A phenylalanine on a β-strand lay among the hydrophobic residues of this site, beside a methionine, a leucine and a proline-valine loop, with short helical stretches nearby. The target was a glyoxalase/fosfomycin resistance/dioxygenase domain-containing protein from Bacillaceae, and the binder was a nanobody, numbered here sequentially along its chain.

Target sequence: MNILKVYTPVFIRNNQLEESIAFYEQLLGERSDLRFSYHEAGMEIATVSSILLVAGPEGSIAPVKEMKLALLVDSLNEWKEELVKKGATILSEPQEVPTGYNMFVRHPDGSLVEYIEWVNEKVAAINLIRDE

Starting nanobody: QVQLQESGGGLVQAGGSLRLSCAASGSSVRILLLTWYRQAPGKQREWVATMYFGVLTGYASSVEGRFTLSRDNAKNTVYLQMNSLKPEDTAVYYCNLGFKGTEYWGQGTQVTVSS

Here is the predicted structure of the unmutated complex.
């Protein structure tokens, strides 16, 4: 079981999303590689390098605003078992999201962390829609 | 078809408590993002509290420490426990659910806090 990527979440308003994507693309020298709407959570999501931009109204963002990290992993079920052994608390069971599955975990140090497993077909579909 | 029903409002003296309920009904409905708003007469509707994935919660600064969200999965119901109520908490309270790309609103429940 592996950590595939570490994201730093950045919480913004919806009307800042285009400007923030452009800012991080220039700053980091990388193009945004994923962008989608998560309507059920009231969020717009974009990634630039290791930056995870999360845009939404205050009410949608507030429950997750303290999130310190988002970790892209190979298997949520394997990581769930290991994290419990290491003294973490699984706050939410793996749930379906537009890119695959996620779960929220409280690390022993009190940090809120999202663990994400991508489903290749879902991510590929998002990129086809976005790429125009 | 999804429906939301708020309940638990009423008249209470300052310092008192009330528990609001938002019950969701409909085929295959899941509570993913449930939000409480309130609106006092002559004021804009304001955000109060949000529950995400039935476990992560956030609160407006005006209610943090006094209001608490909880849920009953078996009843598809989210509760808003309101303690240490103040006259400025007087409003109609509405719940909102995001589900399958659509927002659903309840009809509201009146909370009146007398001094």
């Amino acid at each position: 079981m592996n950590i595939l990527k570490v994201y730093t979440p950045v919480f913004i308003r919806n009307n800042q999303l285009e400007e923030s994507i452009a800012f991080y693309e220039q700053l980091l020298g990388e193009r945004s590689d994923l962008r989608f709407s998560y309507h059920e959570a009231g969020m717009e999501i974009a990634t630039v390098s290791s930056i995870l931009l999360v845009a939404g109204p205050e009410g949608s963002i507030a429950p997750v605003k303290e999130m310190k990290l988002a970790l892209l992993v190979d298997s949520l079920n394997e990581w769930k078992e290991e994290l419990v052994k290491k003294g973490a608390t699984i706050l939410s069971e793996p749930q379906e999201v537009p890119t695959g599955y996620n779960m929220f975990v409280r690390h022993p140090d009190g940090s809120l962390v999202e663990y994400i497993e991508w489903v290749n077909e879902k991510v590929a579909a998002i990129n086809l829609i976005r790429d125009e | 078809q999804v429906q939301l029903q708020e309940s638990g409002g009423g008249l209470v003296q300052a310092g008192g408590s009330l528990r609001l309920s938002c019950a969701a009904s409909g085929s295959s409905v899941r509570i993913l993002l449930l939000t409480w708003y309130r609106q006092a007469p002559g004021k804009q509707r304001e955000w109060v509290a949000t529950m995400y994935f039935g476990v992560l919660t956030g609160y407006a600064s005006s209610v943090e420490g006094r209001f608490t969200l909880s849920r009953d999965n078996a009843k598809n119901t989210v509760y808003l426990q309101m303690n240490s109520l103040k006259p400025e908490d007087t409003a109609v309270y509405y719940c909102n659910l995001g589900f399958k790309g659509t927002e659903y609103w309840g009809q509201g429940t009146q909370v009146t806090v007398s001094s």

All structures and outcomes here were computed, and no claim about binding was checked by experiment.

In the starting model, the nanobody's Y52, F53 and L56, all in CDR2, surrounded that phenylalanine, the target's F104. Framework residue W47 lay against the target's E58, G59 and A62, while CDR1 reached E40, A41 and Q95. Each mutant was built from and compared with the parent sequence, meaning the best design up to that point.

## Mutant 1: L56N

L56N underperformed the starting design in silico by a wide margin. The CDR2 leucine had nestled against the target's P63, F104 and L112, and with asparagine no reliable complex emerged. The two side chains are similar in size, so the likely cost was placing a polar amide among nonpolar groups that could not replace its hydrogen bonds to water.

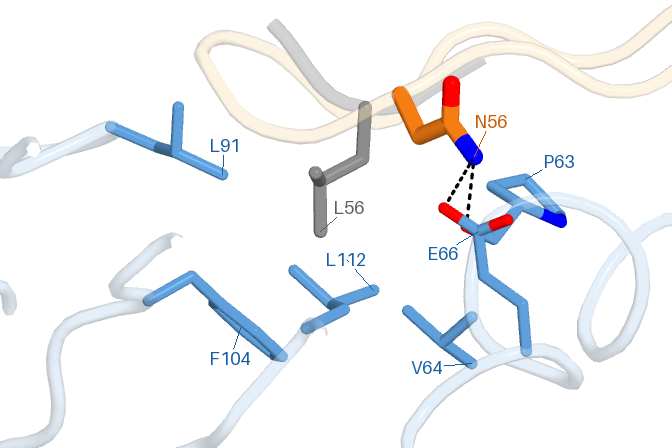
L56N near the target's P63, F104 and L112, with the old side chain gray, the new one orange and target residues blue. Throughout, dashed lines are the polar contacts of just the one model drawn; the text follows the consensus of the predictions, so the two can differ.

## Mutant 2: G58D

With G58D, the nanobody again underperformed badly. Its CDR2 glycine had only grazed the target's A62 and P63, yet the aspartate version could not be docked with confidence. The light contact may have reflected a narrow gap, with little room for a charged group and its surrounding water.

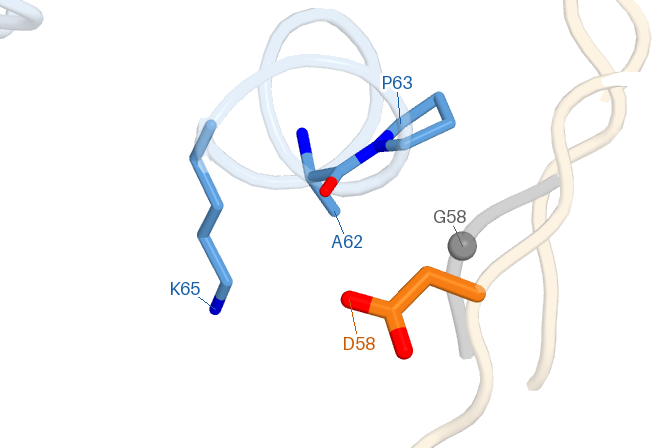
G58D beside the target's A62, P63 and K65.

## Mutant 3: G58K/G98D/G101N

G58K/G98D/G101N greatly underperformed in silico. Binder G58 had brushed the target's A62 and P63, and the two CDR3 glycines had skimmed its E40. No dependable binding mode remained. Crowding by the lysine and repulsion between the new aspartate and E40 were both plausible, but the edits could not be separated.

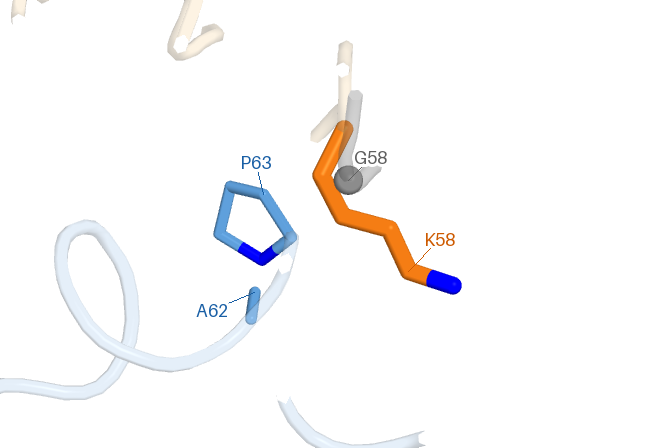
G58K with the target's A62 and P63.

## Mutant 4: G58P

G58P also underperformed severely, leaving the placement of the nanobody uncertain. Proline carries no charge, so charge alone could not account for the sensitivity of this position. Its ring might have crowded the target's A62 and P63 or distorted the nanobody's own backbone.

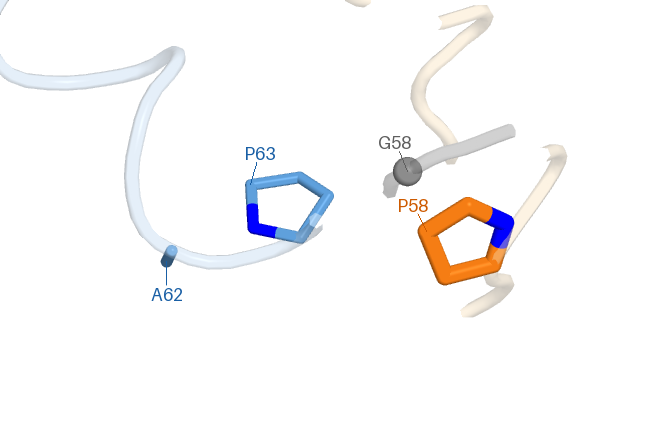
G58P next to the target's A62 and P63.

## Mutant 5: R30N

R30N outperformed the starting design in silico and became the parent sequence. The CDR1 arginine had hydrogen-bonded to the target's Q95, whereas the asparagine hardly reached it. The contacts did not explain the gain, though they suggested that this hydrogen bond was dispensable.

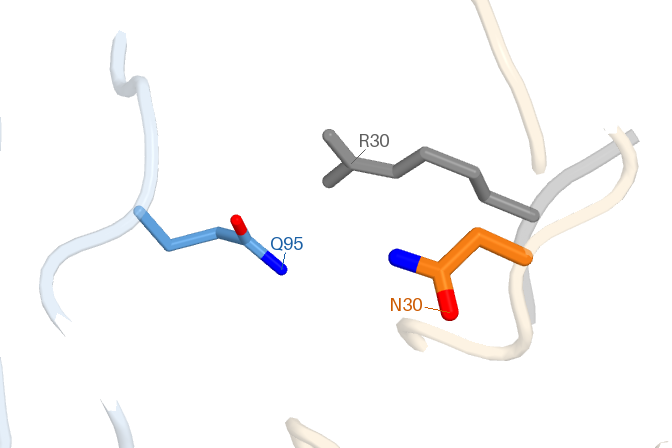
R30N and the target's Q95.

## Mutant 6: G58D/K100H/G101Y

The combination G58D/K100H/G101Y heavily underperformed the new parent sequence. In CDR3, K100 had lightly touched the target's E40, and the backbone of G101 had hydrogen-bonded to it. The mutant had no trustworthy docked arrangement. Since G58D alone had done the same to the starting design, little could be learned about the CDR3 edits.

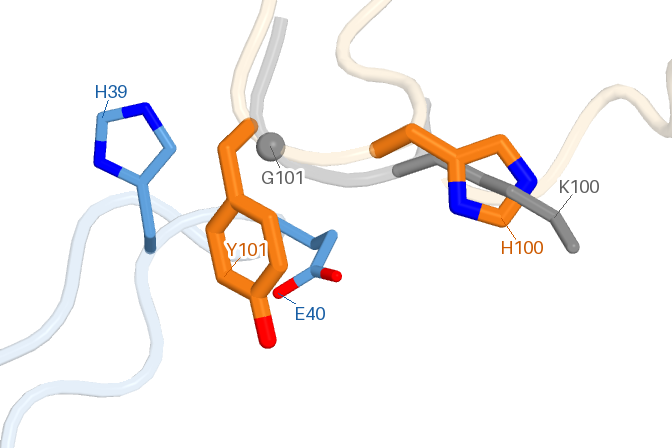
K100H/G101Y laid onto the parent's pose, near the target's H39 and E40.

## Mutant 7: S28G/F53G/T102E

S28G/F53G/T102E performed about level with the parent sequence, which was kept. Binder positions 28 and 102 made no lasting target contact before or after. F53 had covered the target's S92, Q95, N102 and F104, while glycine merely grazed S92, and the nanobody's L32 exchanged Q95 for Y38 and E40. The aromatic ring therefore seemed expendable, perhaps because the new CDR1 packing compensated.

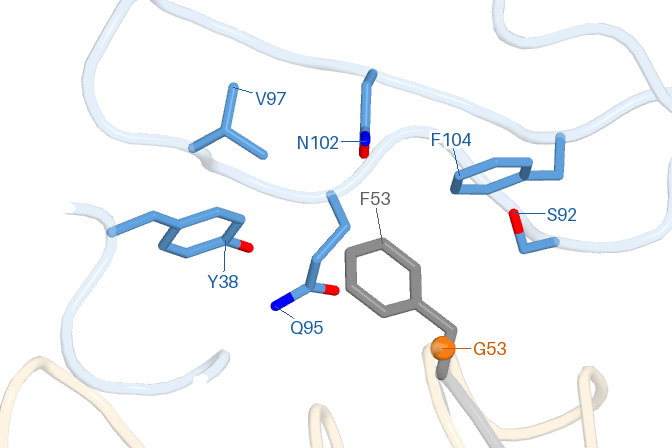
F53G opposite the target's S92, Q95, N102 and F104.

## Mutant 8: L33Q

L33Q made no real difference in silico and was not retained. The CDR1 leucine had rested on the target's E40 and A41, and glutamine kept only A41. Unlike position 56, this spot accepted an amide, probably because its surroundings were more polar.

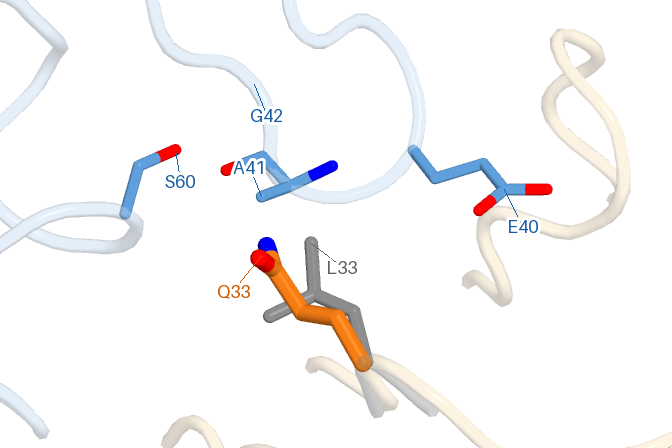
L33Q beside the target's E40, A41 and G42.

## Mutant 9: G101T

G101T roughly matched the parent sequence without replacing it. The CDR3 backbone hydrogen bond to the target's E40 gave way to a faint contact with H39, while the nanobody's L32 gained packing against E40. Those changes may have offset each other.

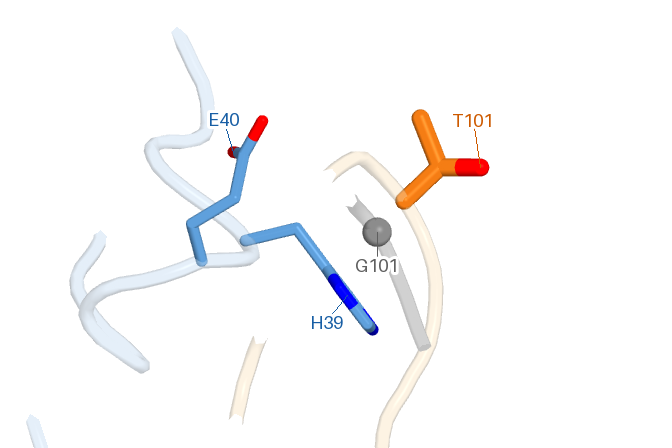
G101T near the target's H39 and E40.

## Mutant 10: Y52R/L56I/G101L

Y52R/L56I/G101L underperformed drastically in silico, with no convincing complex. Binder Y52 had spanned the target's A41, P63, V64 and F104, L56 had shared P63 and F104, and G101 had bonded to E40. Putting a charged arginine on that hydrophobic surface was the chief suspect, although the other two edits may have contributed.

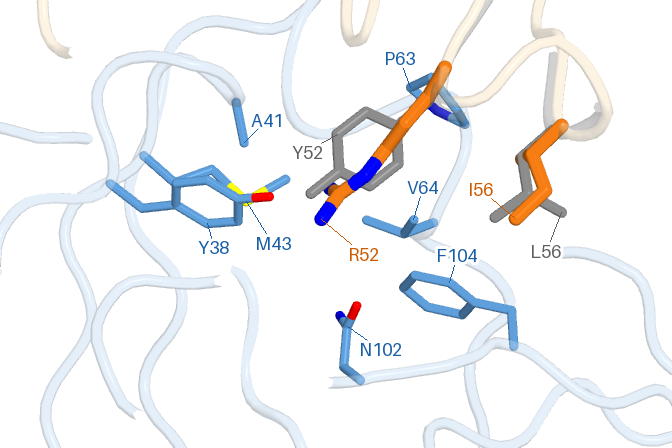
Y52R/L56I among the target's A41, M43, P63, V64 and F104.

## Mutant 11: T50K

T50K underperformed the parent sequence, though less dramatically. The CDR2 threonine had hydrogen-bonded to the backbone of the target's G59 and leaned on P63. Lysine lay along S60 and P63 without that bond, and a new contact between binder F53 and target V97 did not make up the loss. A short hydroxyl side chain apparently suited the distance to the backbone better.

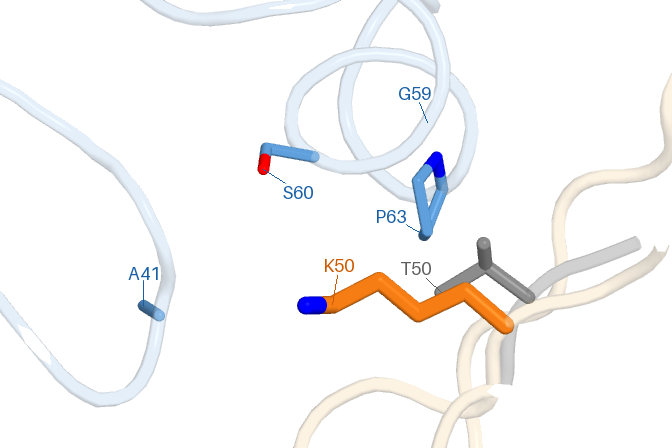
T50K with the target's G59, S60 and P63.

## Mutant 12: F53V

F53V outperformed the parent sequence in silico and took its place. Valine kept the target's S92 and F104 but gave up Q95 and N102, and the nanobody's L32 moved from Q95 to E40. A compact hydrophobic group may have preserved the F104 packing that glycine lacked, while letting the neighboring CDR1 settle.

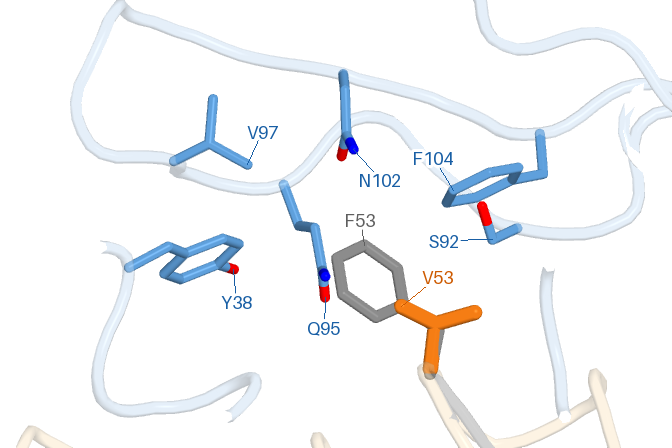
F53V facing the target's S92, Q95, N102 and F104.

## Mutant 13: L33Q/G98L/T102G

L33Q/G98L/T102G outperformed in turn, and all three edits were carried forward. Q33 kept leucine's contact with the target's A41 and added a hydrogen bond to its backbone. Two CDR3 positions that had lacked stable contacts now engaged: L98 packed against the target's H39 and E40, and the backbone of G102 hydrogen-bonded to H39.

L33Q alone had been neutral in an earlier parent, so the gain may have come from CDR3 or from the combination. Leucine offered nonpolar surface, and glycine could have freed the loop to approach, but neither was tested alone.

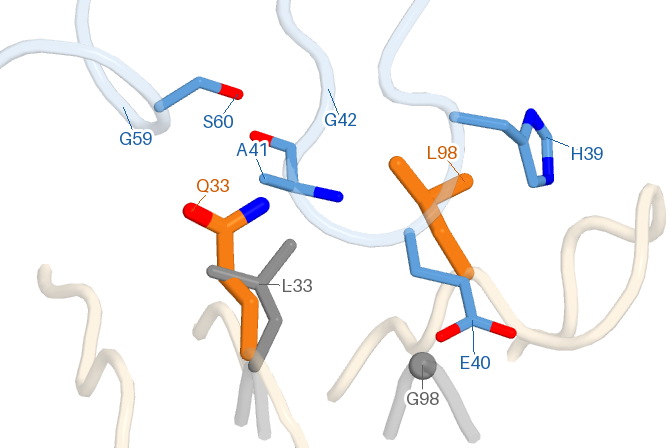
L33Q/G98L around the target's H39, E40 and A41.

## Mutant 14: V53I/V55I/G102I

V53I/V55I/G102I underperformed by a long way. In CDR2, I53 held the target's F104 but lost S92, and I55 touched L91 just as valine had. I102 lost the backbone bond to H39. The nanobody's L32 also left Y38, Q33 lost its bond to A41, and Y52 left M43. The added bulk seemed to have unseated the interface, though no single edit could be blamed.

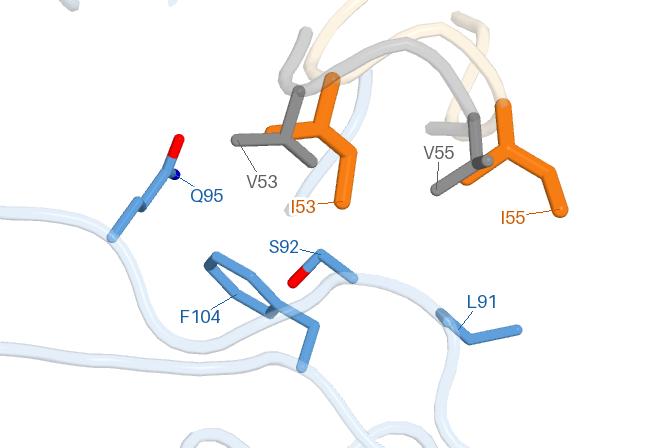
V53I/V55I near the target's L91, S92 and F104.

## Mutant 15: Y52D/G58S/L98W

Y52D/G58S/L98W strongly underperformed in silico. Where tyrosine had covered the target's A41, M43, P63, V64 and F104, aspartate reached only P63. S58 packed against A62 and P63, and W98 traded H39 and E40 for G42 and P57. Binder L56 lost P63 and L112, and L32 lost Y38. Removing the tyrosine ring was the likeliest cause, although it was not isolated. A serine at 58 at least still allowed a docked model.

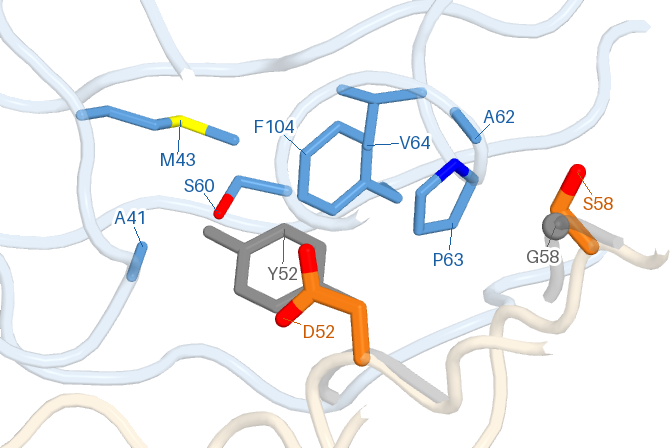
Y52D/G58S with the target's M43, A62, P63, V64 and F104.

## What the predictions favored

The best design was mutant 13, carrying R30N/L33Q/F53V/G98L/T102G. It far outperformed the starting nanobody in silico and had a confidently predicted interface.

Final sequence: QVQLQESGGGLVQAGGSLRLSCAASGSSVNILQLTWYRQAPGKQREWVATMYVGVLTGYASSVEGRFTLSRDNAKNTVYLQMNSLKPEDTAVYYCNLLFKGGEYWGQGTQVTVSS

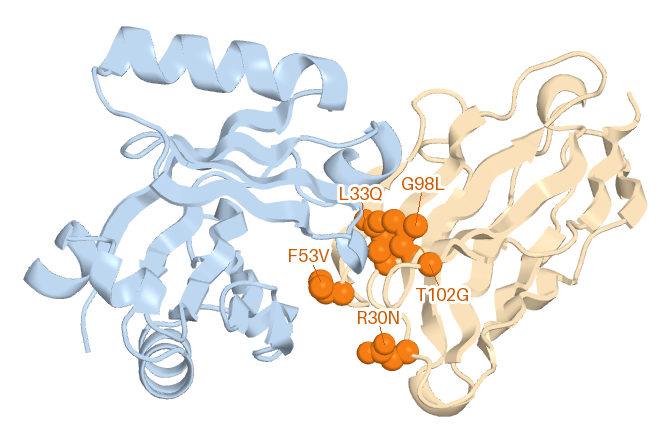
The whole final complex, with the target pale blue, the binder pale orange and side chains that differ from the start as orange spheres.

The predictions favored a hydrophobic CDR2 over the target's P63 and F104: an aromatic Y52, a leucine at 56 and a compact valine at 53, with V55 against target L91. Beside these, they favored a short hydrogen-bonding T50 for the target's G59 backbone and glycine at binder position 58. W47 stayed in contact but was never varied.

Along the target's Y38 to A41 stretch, the preferred design combined packing by L32 and L98 with hydrogen bonds from Q33 and the backbones of K100 and G102. A hydrogen bond from binder position 30 to target Q95 was unnecessary.

The clearest things to avoid for predicted binding were a polar amide at 56, aspartate or proline at 58, and lysine at 50. Charge at 52 and extra bulk at 53, 55, 98 or 102 also looked unfavorable, but only on the evidence of combined edits.